Shaping a nanobody against a Desulfovibrio carrier domain

A largely helical surface of methionines, alanines and other nonpolar residues, mixed with a few charged groups, poses a problem of fit: a binder must shield the hydrophobic groups from water while leaving the polar ones solvated or paired. The site considered here belonged to a carrier domain-containing protein from Desulfovibrio, and the binder was a nanobody of 117 residues. All structures, and every gain or loss in binding, were computed predictions that no experiment checked.

Target sequence: MQHNEFIDIFKDVIQSDSDIAMDSTLEGIEEWDSMAMMALIAYFDVKLGITVTFDQLHALKCVRDVALLVPGFEA

Starting nanobody: QVQLVESGGGLVQAGDSLRLSCAASGRTFEIRMMGWFRQAPGKERERVASILLSTGGTDYADSVKGRFTISRDNAKRTLYLQMNTLKPEDTAVYYCAAFDRSLRFYWGQGTQVTVSS

Predicted structure:
């Protein structure tokens, strides 16, 4: 999965129109809250078949950290 | 295409227990994750508990761990929140939430829980 492909998915999942890049801090994203985290957990389960927890997401700092959870992400 | 209706709220005393229900209808086979949120007056909405339907895995906010239990029946149409050892700070409107396989989010209209000291 390429960088721009992940960014589009990430914005759609958290329902954000903000200008988001891989180095954007999660705390700097207004839509990044427990609802966005719930949506990401559902995305990882439904689309990727992997289990992610709220504790894992809370430990992350930037959008790249989320992308690195995706199998086959091209760093 | 999913409707959620909460019930079971009310006025109770500190230390009491209460069980909330969330009845799901419509295309409920599409639901992949469910949870409970709450909002007290003048406060931000906060996650209380969630359940991932594929694994049965549960997660809880720190403030309710050990006191609240989320569960779902085998028919996967009703979500429960068992709330034990209630405190005045648990007073809020409690909302059921669900995500479907298209990652659409659905809210119920909420049920009021009031805990008097």

In the starting model, all three binding loops (CDR1, CDR2 and CDR3) met the target, as did the framework. Nanobody M33, F37, F99, F105 and W107 lay along the target's helix from M35 to A42, while nanobody S54 formed a hydrogen bond with target D45. Each mutant was made from, and compared with, the best design so far, called the reference.

The substitution R32M in CDR1 improved the modelled interface and was carried forward. Arginine had packed against target V46, whereas methionine reached both V46 and A42. An uncharged, flexible chain probably suited this nonpolar patch better. CDR3 also adjusted, with L103 trading target Y43 for V13 and F105 gaining target A39.

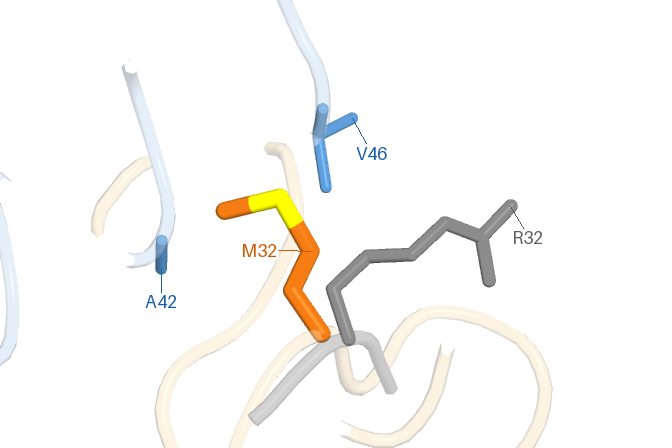
R32M is shown with the old side chain in gray, the new one in orange, and target A42 and V46 in blue. The close-ups each come from a single predicted structure, whose polar contacts are dashed; the discussion ignores those that don't recur across predictions.

D59P in CDR2 gave a far poorer predicted binder. The aspartate had rested against target F54, but the mutant could not be placed reliably on the target, so its contacts were unknown. Proline restricts the backbone and lacks an amide hydrogen, which may have disturbed the local structure.

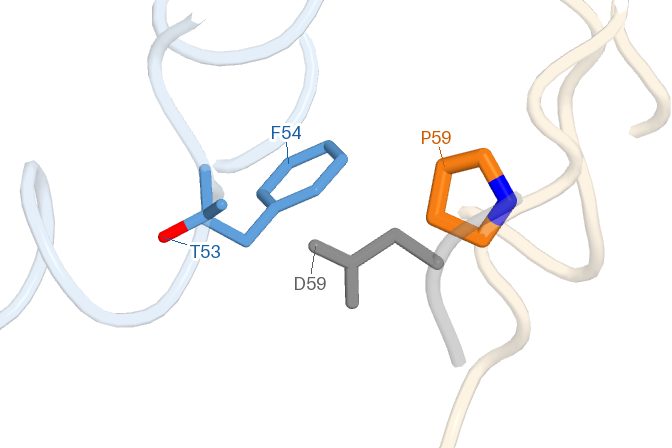
D59P is shown beside target T53 and F54.

When M32L, S50G, D59F and L103F were introduced together, the modelled interface deteriorated. In the reference, M32 had touched target A42 and V46, L103 had met target D12 and V13, and D59 had leaned on target F54, which S50 only grazed. No dependable binding arrangement emerged for the mutant, and the loss could not be assigned to any one substitution.

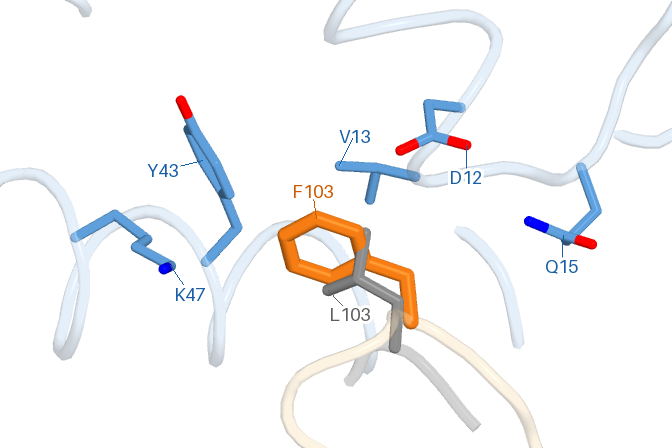
L103F is shown with target D12, V13, Q15, Y43 and K47.

The CDR2 mutant L52Y was a poorer predicted binder than the reference. Leucine had fitted against target A42 and D45. With tyrosine, the position of the nanobody became uncertain, perhaps because a long, rigid ring was hard to accommodate so close to the helix.

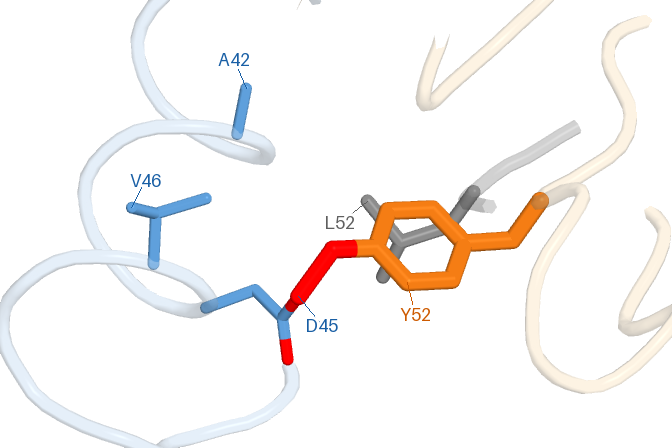
L52Y is shown beside target A42, D45 and V46.

With S50T in CDR2, the modelled interface improved greatly, and this mutant became the reference. Serine had scarcely reached target F54, whereas threonine packed against it. Threonine keeps the hydroxyl and adds a methyl group, which plausibly filled a small gap beside the aromatic ring.

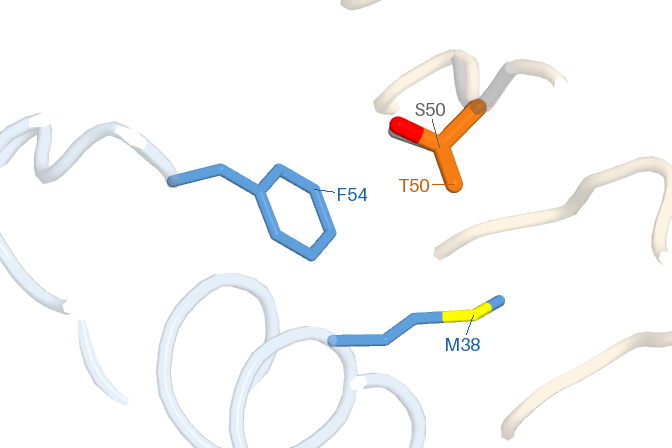
S50T is shown with target M38 and F54.

S54N, in the same loop, made the nanobody a much poorer predicted binder. Both serine and asparagine formed a hydrogen bond with target D45, so the contacts did not explain the difference. The longer amide may have needed a less favorable geometry to reach the same carboxylate.

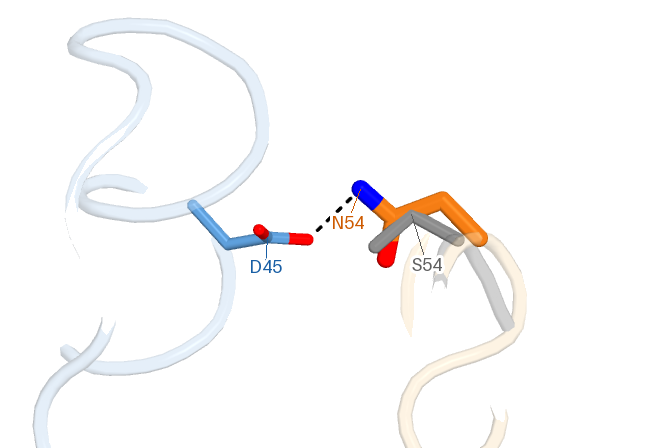
S54N is shown beside target D45.

The substitution T50W caused the modelled interface to deteriorate sharply. Tryptophan packed against target M38 and I41 in place of F54. Nanobody M33 and D59 also lost their contacts with target F54, although L52 gained target A42. Taken with S50T, this suggested a space with room for an extra methyl group but too little for an indole ring.

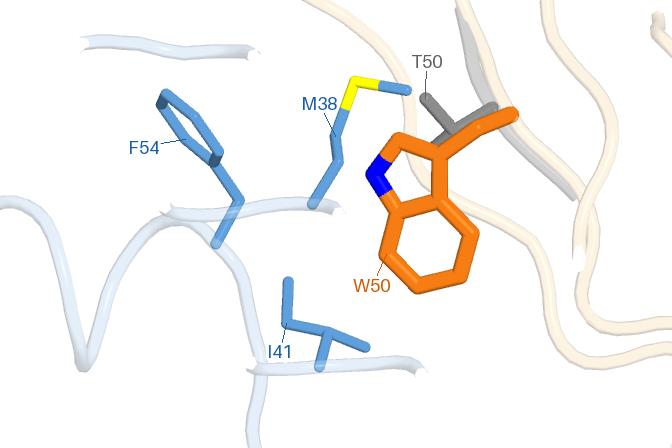
T50W is shown among target M38, I41 and F54.

T55N in CDR2 yielded a better predicted binder and was retained. Threonine had made only glancing contact with target D45, and asparagine had no persistent partner on the target. The contacts therefore offered no explanation, although an effect on the conformation of the loop was possible.

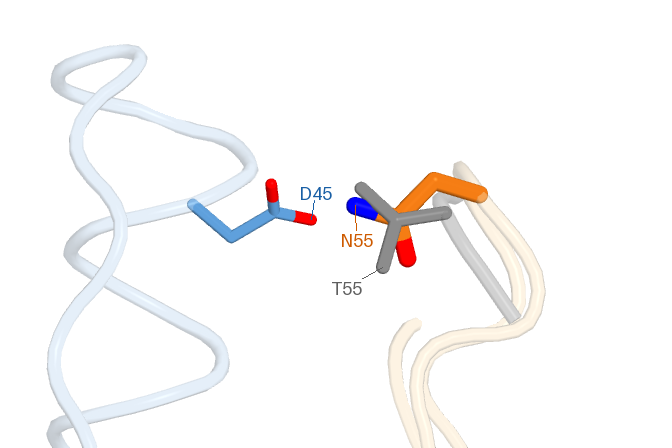
T55N is shown with target D45.

F105E in CDR3 produced a far poorer predicted binder. Phenylalanine had covered target M35, M38 and A39, and with glutamate no convincing complex was obtained. A carboxylate is costly to remove from water, and these nonpolar side chains offered it no compensating partner, which probably accounted for the loss.

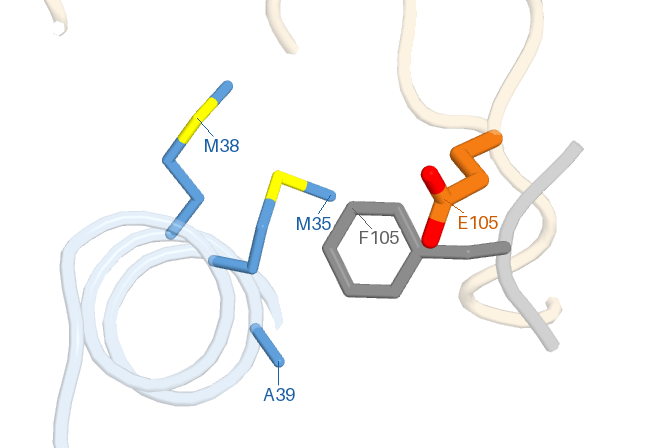
F105E is shown beside target M35, M38 and A39.

The modelled interface of the CDR3 mutant F99V deteriorated markedly. Phenylalanine had contacted target A39 and A42, whereas valine touched M38. Nanobody M32 and M33 both lost target A42, and L103 gained it while losing target D12. Alanines leave a shallow hollow on a helix, and removing the ring that covered this one apparently unsettled the neighboring side chains.

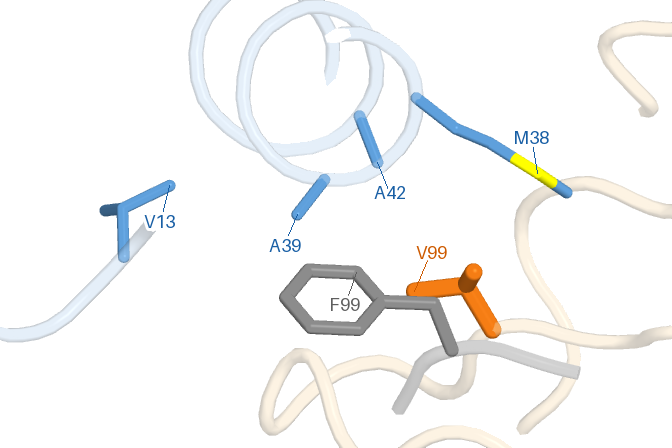
F99V is shown with target V13, M38, A39 and A42.

Combining S54T, F99N, R101W and F105Y gave a much poorer predicted binder. In the reference, S54 had bonded to target D45, the two phenylalanines had covered target M35, M38, A39 and A42, and R101 had brushed target V46 and K47. The mutant had no well-defined placement. Adding polar groups over the hydrophobic helix was a plausible cause, but the four effects could not be separated.

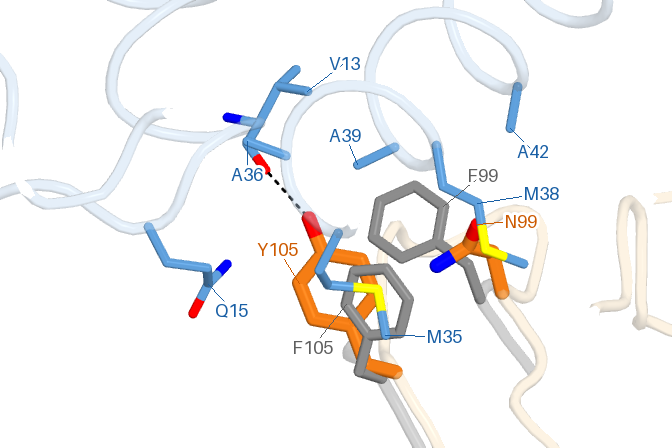
F105Y and F99N are shown with target residues including M35, M38, A39 and A42.

G35V, at the end of CDR1, led to a large deterioration of the modelled interface. Glycine had hardly touched target M38; in the mutant, both the valine and nanobody R47 packed against it. However, L52 lost target D45, and L103 lost target D12 and V13. The added bulk may have acted as a wedge, making a local contact at the expense of more distant ones.

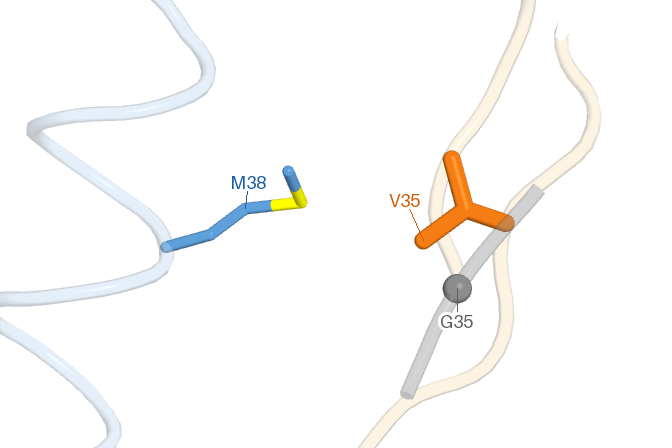
G35V is shown beside target M38.

The mutant F99M was a far poorer predicted binder. Methionine kept the ring's contacts with target A39 and A42 and added M38. Elsewhere, M33 lost target A42, L103 lost target D12, F105 lost target A39, and nanobody D59 came close to the like charge of target D55. As with valine, a hydrophobic replacement seemed unable to preserve the surrounding fit.

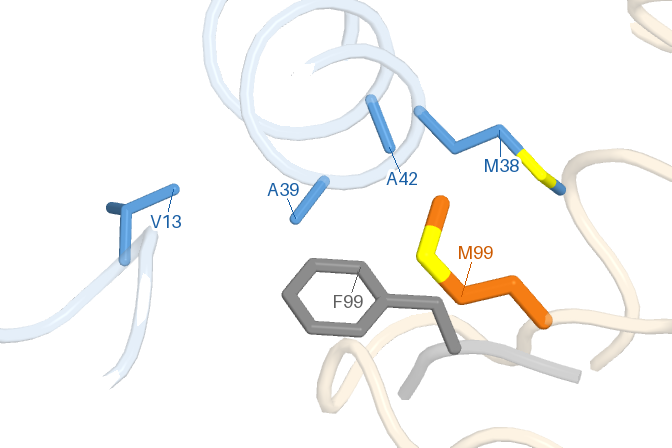
F99M is shown with target V13, M38, A39 and A42.

With the charge reversal D59R, the modelled interface deteriorated severely. Aspartate had packed against target F54, and the arginine mutant could not be positioned with confidence. Since proline had also been very unfavorable, the short aspartate may have provided a shape or local interaction that neither replacement could supply.

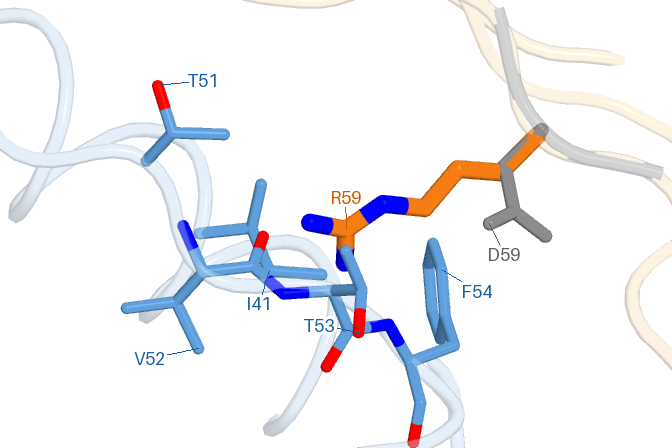
D59R is shown laid onto the earlier design's pose, near target I41, T51, V52, T53 and F54.

The combination of M33A, F99V, R101S and L103Y improved the modelled interface, and all four substitutions entered the reference. Tyrosine kept leucine's contacts with target D12 and V13, added Y43, and made a backbone hydrogen bond to Q15. Meanwhile, A33 retained only target M38, giving up I41, A42 and F54; V99 retained only target A39; and S101 lacked arginine's marginal contacts. Nanobody L52 gained target A42, A97 gained target M35, and F105 exchanged target M38 for I14.

F99V had been very unfavorable alone, so its effect apparently depended on its neighbors. Smaller central side chains may have let the nanobody settle differently while tyrosine extended the edge of the interface, although no single substitution could be credited.

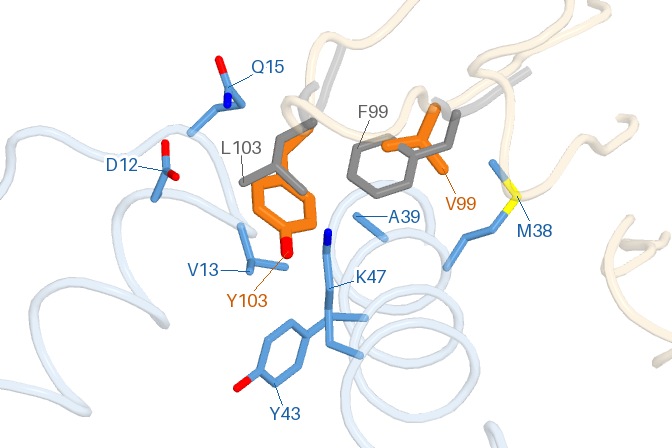
L103Y and F99V are shown with target D12, V13, Q15, M38, A39, Y43 and K47.

A mutant carrying M32R, G57Y, V99F and Y103L was a much poorer predicted binder. Where glycine had made no lasting contact, Y57 packed against target T51 and T53 and hydrogen-bonded to the backbone of target F54. F99 regained target A42, but R32 lost it, and L103 lay against target Y43 and K47, away from D12, V13 and Q15. Among other shifts, A33, L52 and A97 lost contacts along the target's central helix. The new contacts apparently could not offset these losses, though the individual contributions remained unresolved.

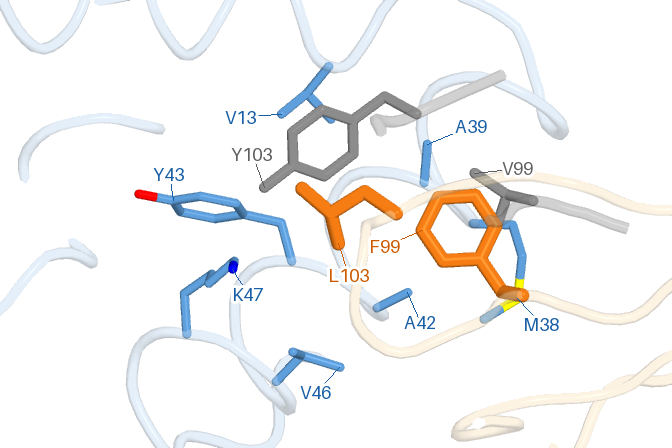
Y103L and V99F are shown with target residues including V13, A39, A42, Y43 and K47.

T50I, S54K, Y103M and Y106F together made the modelled interface deteriorate. I50 touched target M38 and F54, as threonine had, and M103 preserved tyrosine's contacts, including the backbone hydrogen bond. K54 packed against target V46 instead of bonding to D45, which paired with nanobody N55. F106 lacked tyrosine's faint contact with target M35, and F105 lost target I14. Loss of the serine's bond may have mattered, but it was not tested in isolation.

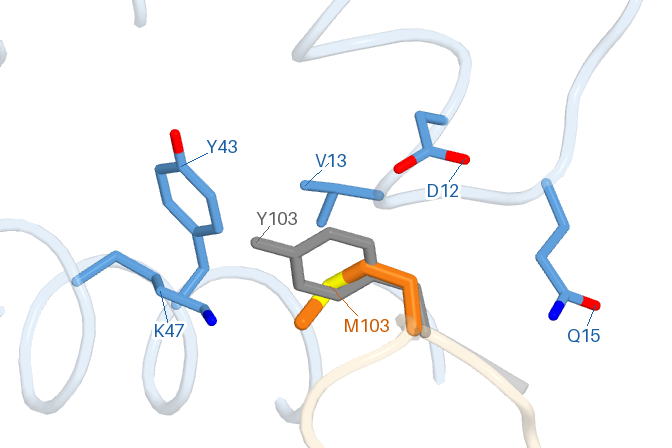
Y103M is shown with target D12, V13, Q15, Y43 and K47.

V99I gave a poorer predicted binder. Isoleucine reached target M35 and M38 in addition to valine's partner, A39, but Y103 lost its backbone hydrogen bond to target Q15 and F105 lost target I14. A single extra carbon seemed enough to shift CDR3 away from that edge of the site.

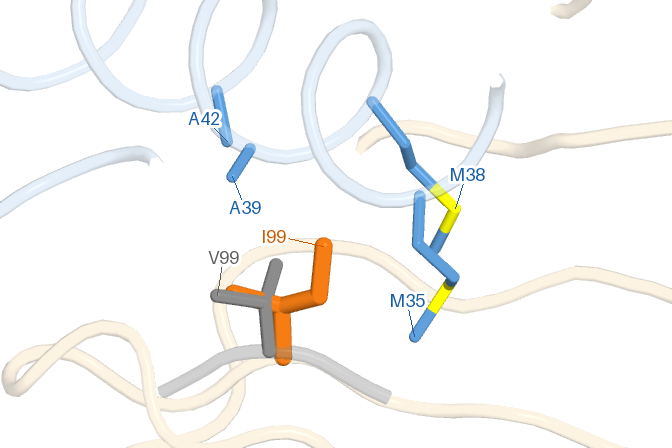
V99I is shown with target M35, M38, A39 and A42.

The best design overall therefore carried R32M, M33A, S50T, T55N, F99V, R101S and L103Y. It was a far better predicted binder than the starting nanobody, and its interface was modelled with confidence.

Final nanobody: QVQLVESGGGLVQAGDSLRLSCAASGRTFEIMAMGWFRQAPGKERERVATILLSNGGTDYADSVKGRFTISRDNAKRTLYLQMNTLKPEDTAVYYCAAVDSSYRFYWGQGTQVTVSS

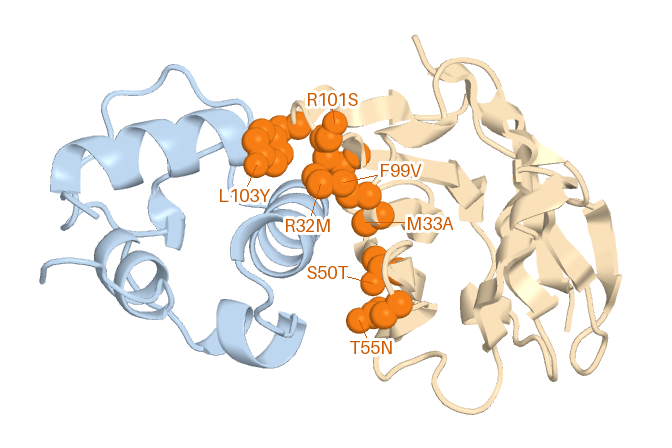
The whole final complex is shown with the target in pale blue, the nanobody in pale orange, and side chains that differ from the start as orange spheres.

The predictions favored a closely fitted, nonpolar cover for the target's M35, M38, A39, I41, A42 and V46. The nanobody supplied it through aromatic F37, F105 and W107, aliphatic M32 and L52, and small A33, A97 and V99. Position 99 depended on context: phenylalanine was preferred alongside M33 and L103, whereas valine served in combination with A33, S101 and Y103.

Around this center, the models favored a small branched threonine at nanobody position 50 and aspartate at 59, which joined R47 against target F54. They also favored a short hydrogen-bonding serine at nanobody position 54 facing target D45, and a CDR3 arrangement that brought Y103 to target D12, V13, Q15 and Y43.

The predictions disfavored a negative charge at nanobody position 105, proline or arginine at 59, asparagine at 54, large rings at 50 and 52, and valine in place of G35. Several mutants gained contacts at the substituted residue yet were poorer predicted binders, so added bulk appeared useful only where the rest of the interface could stay seated.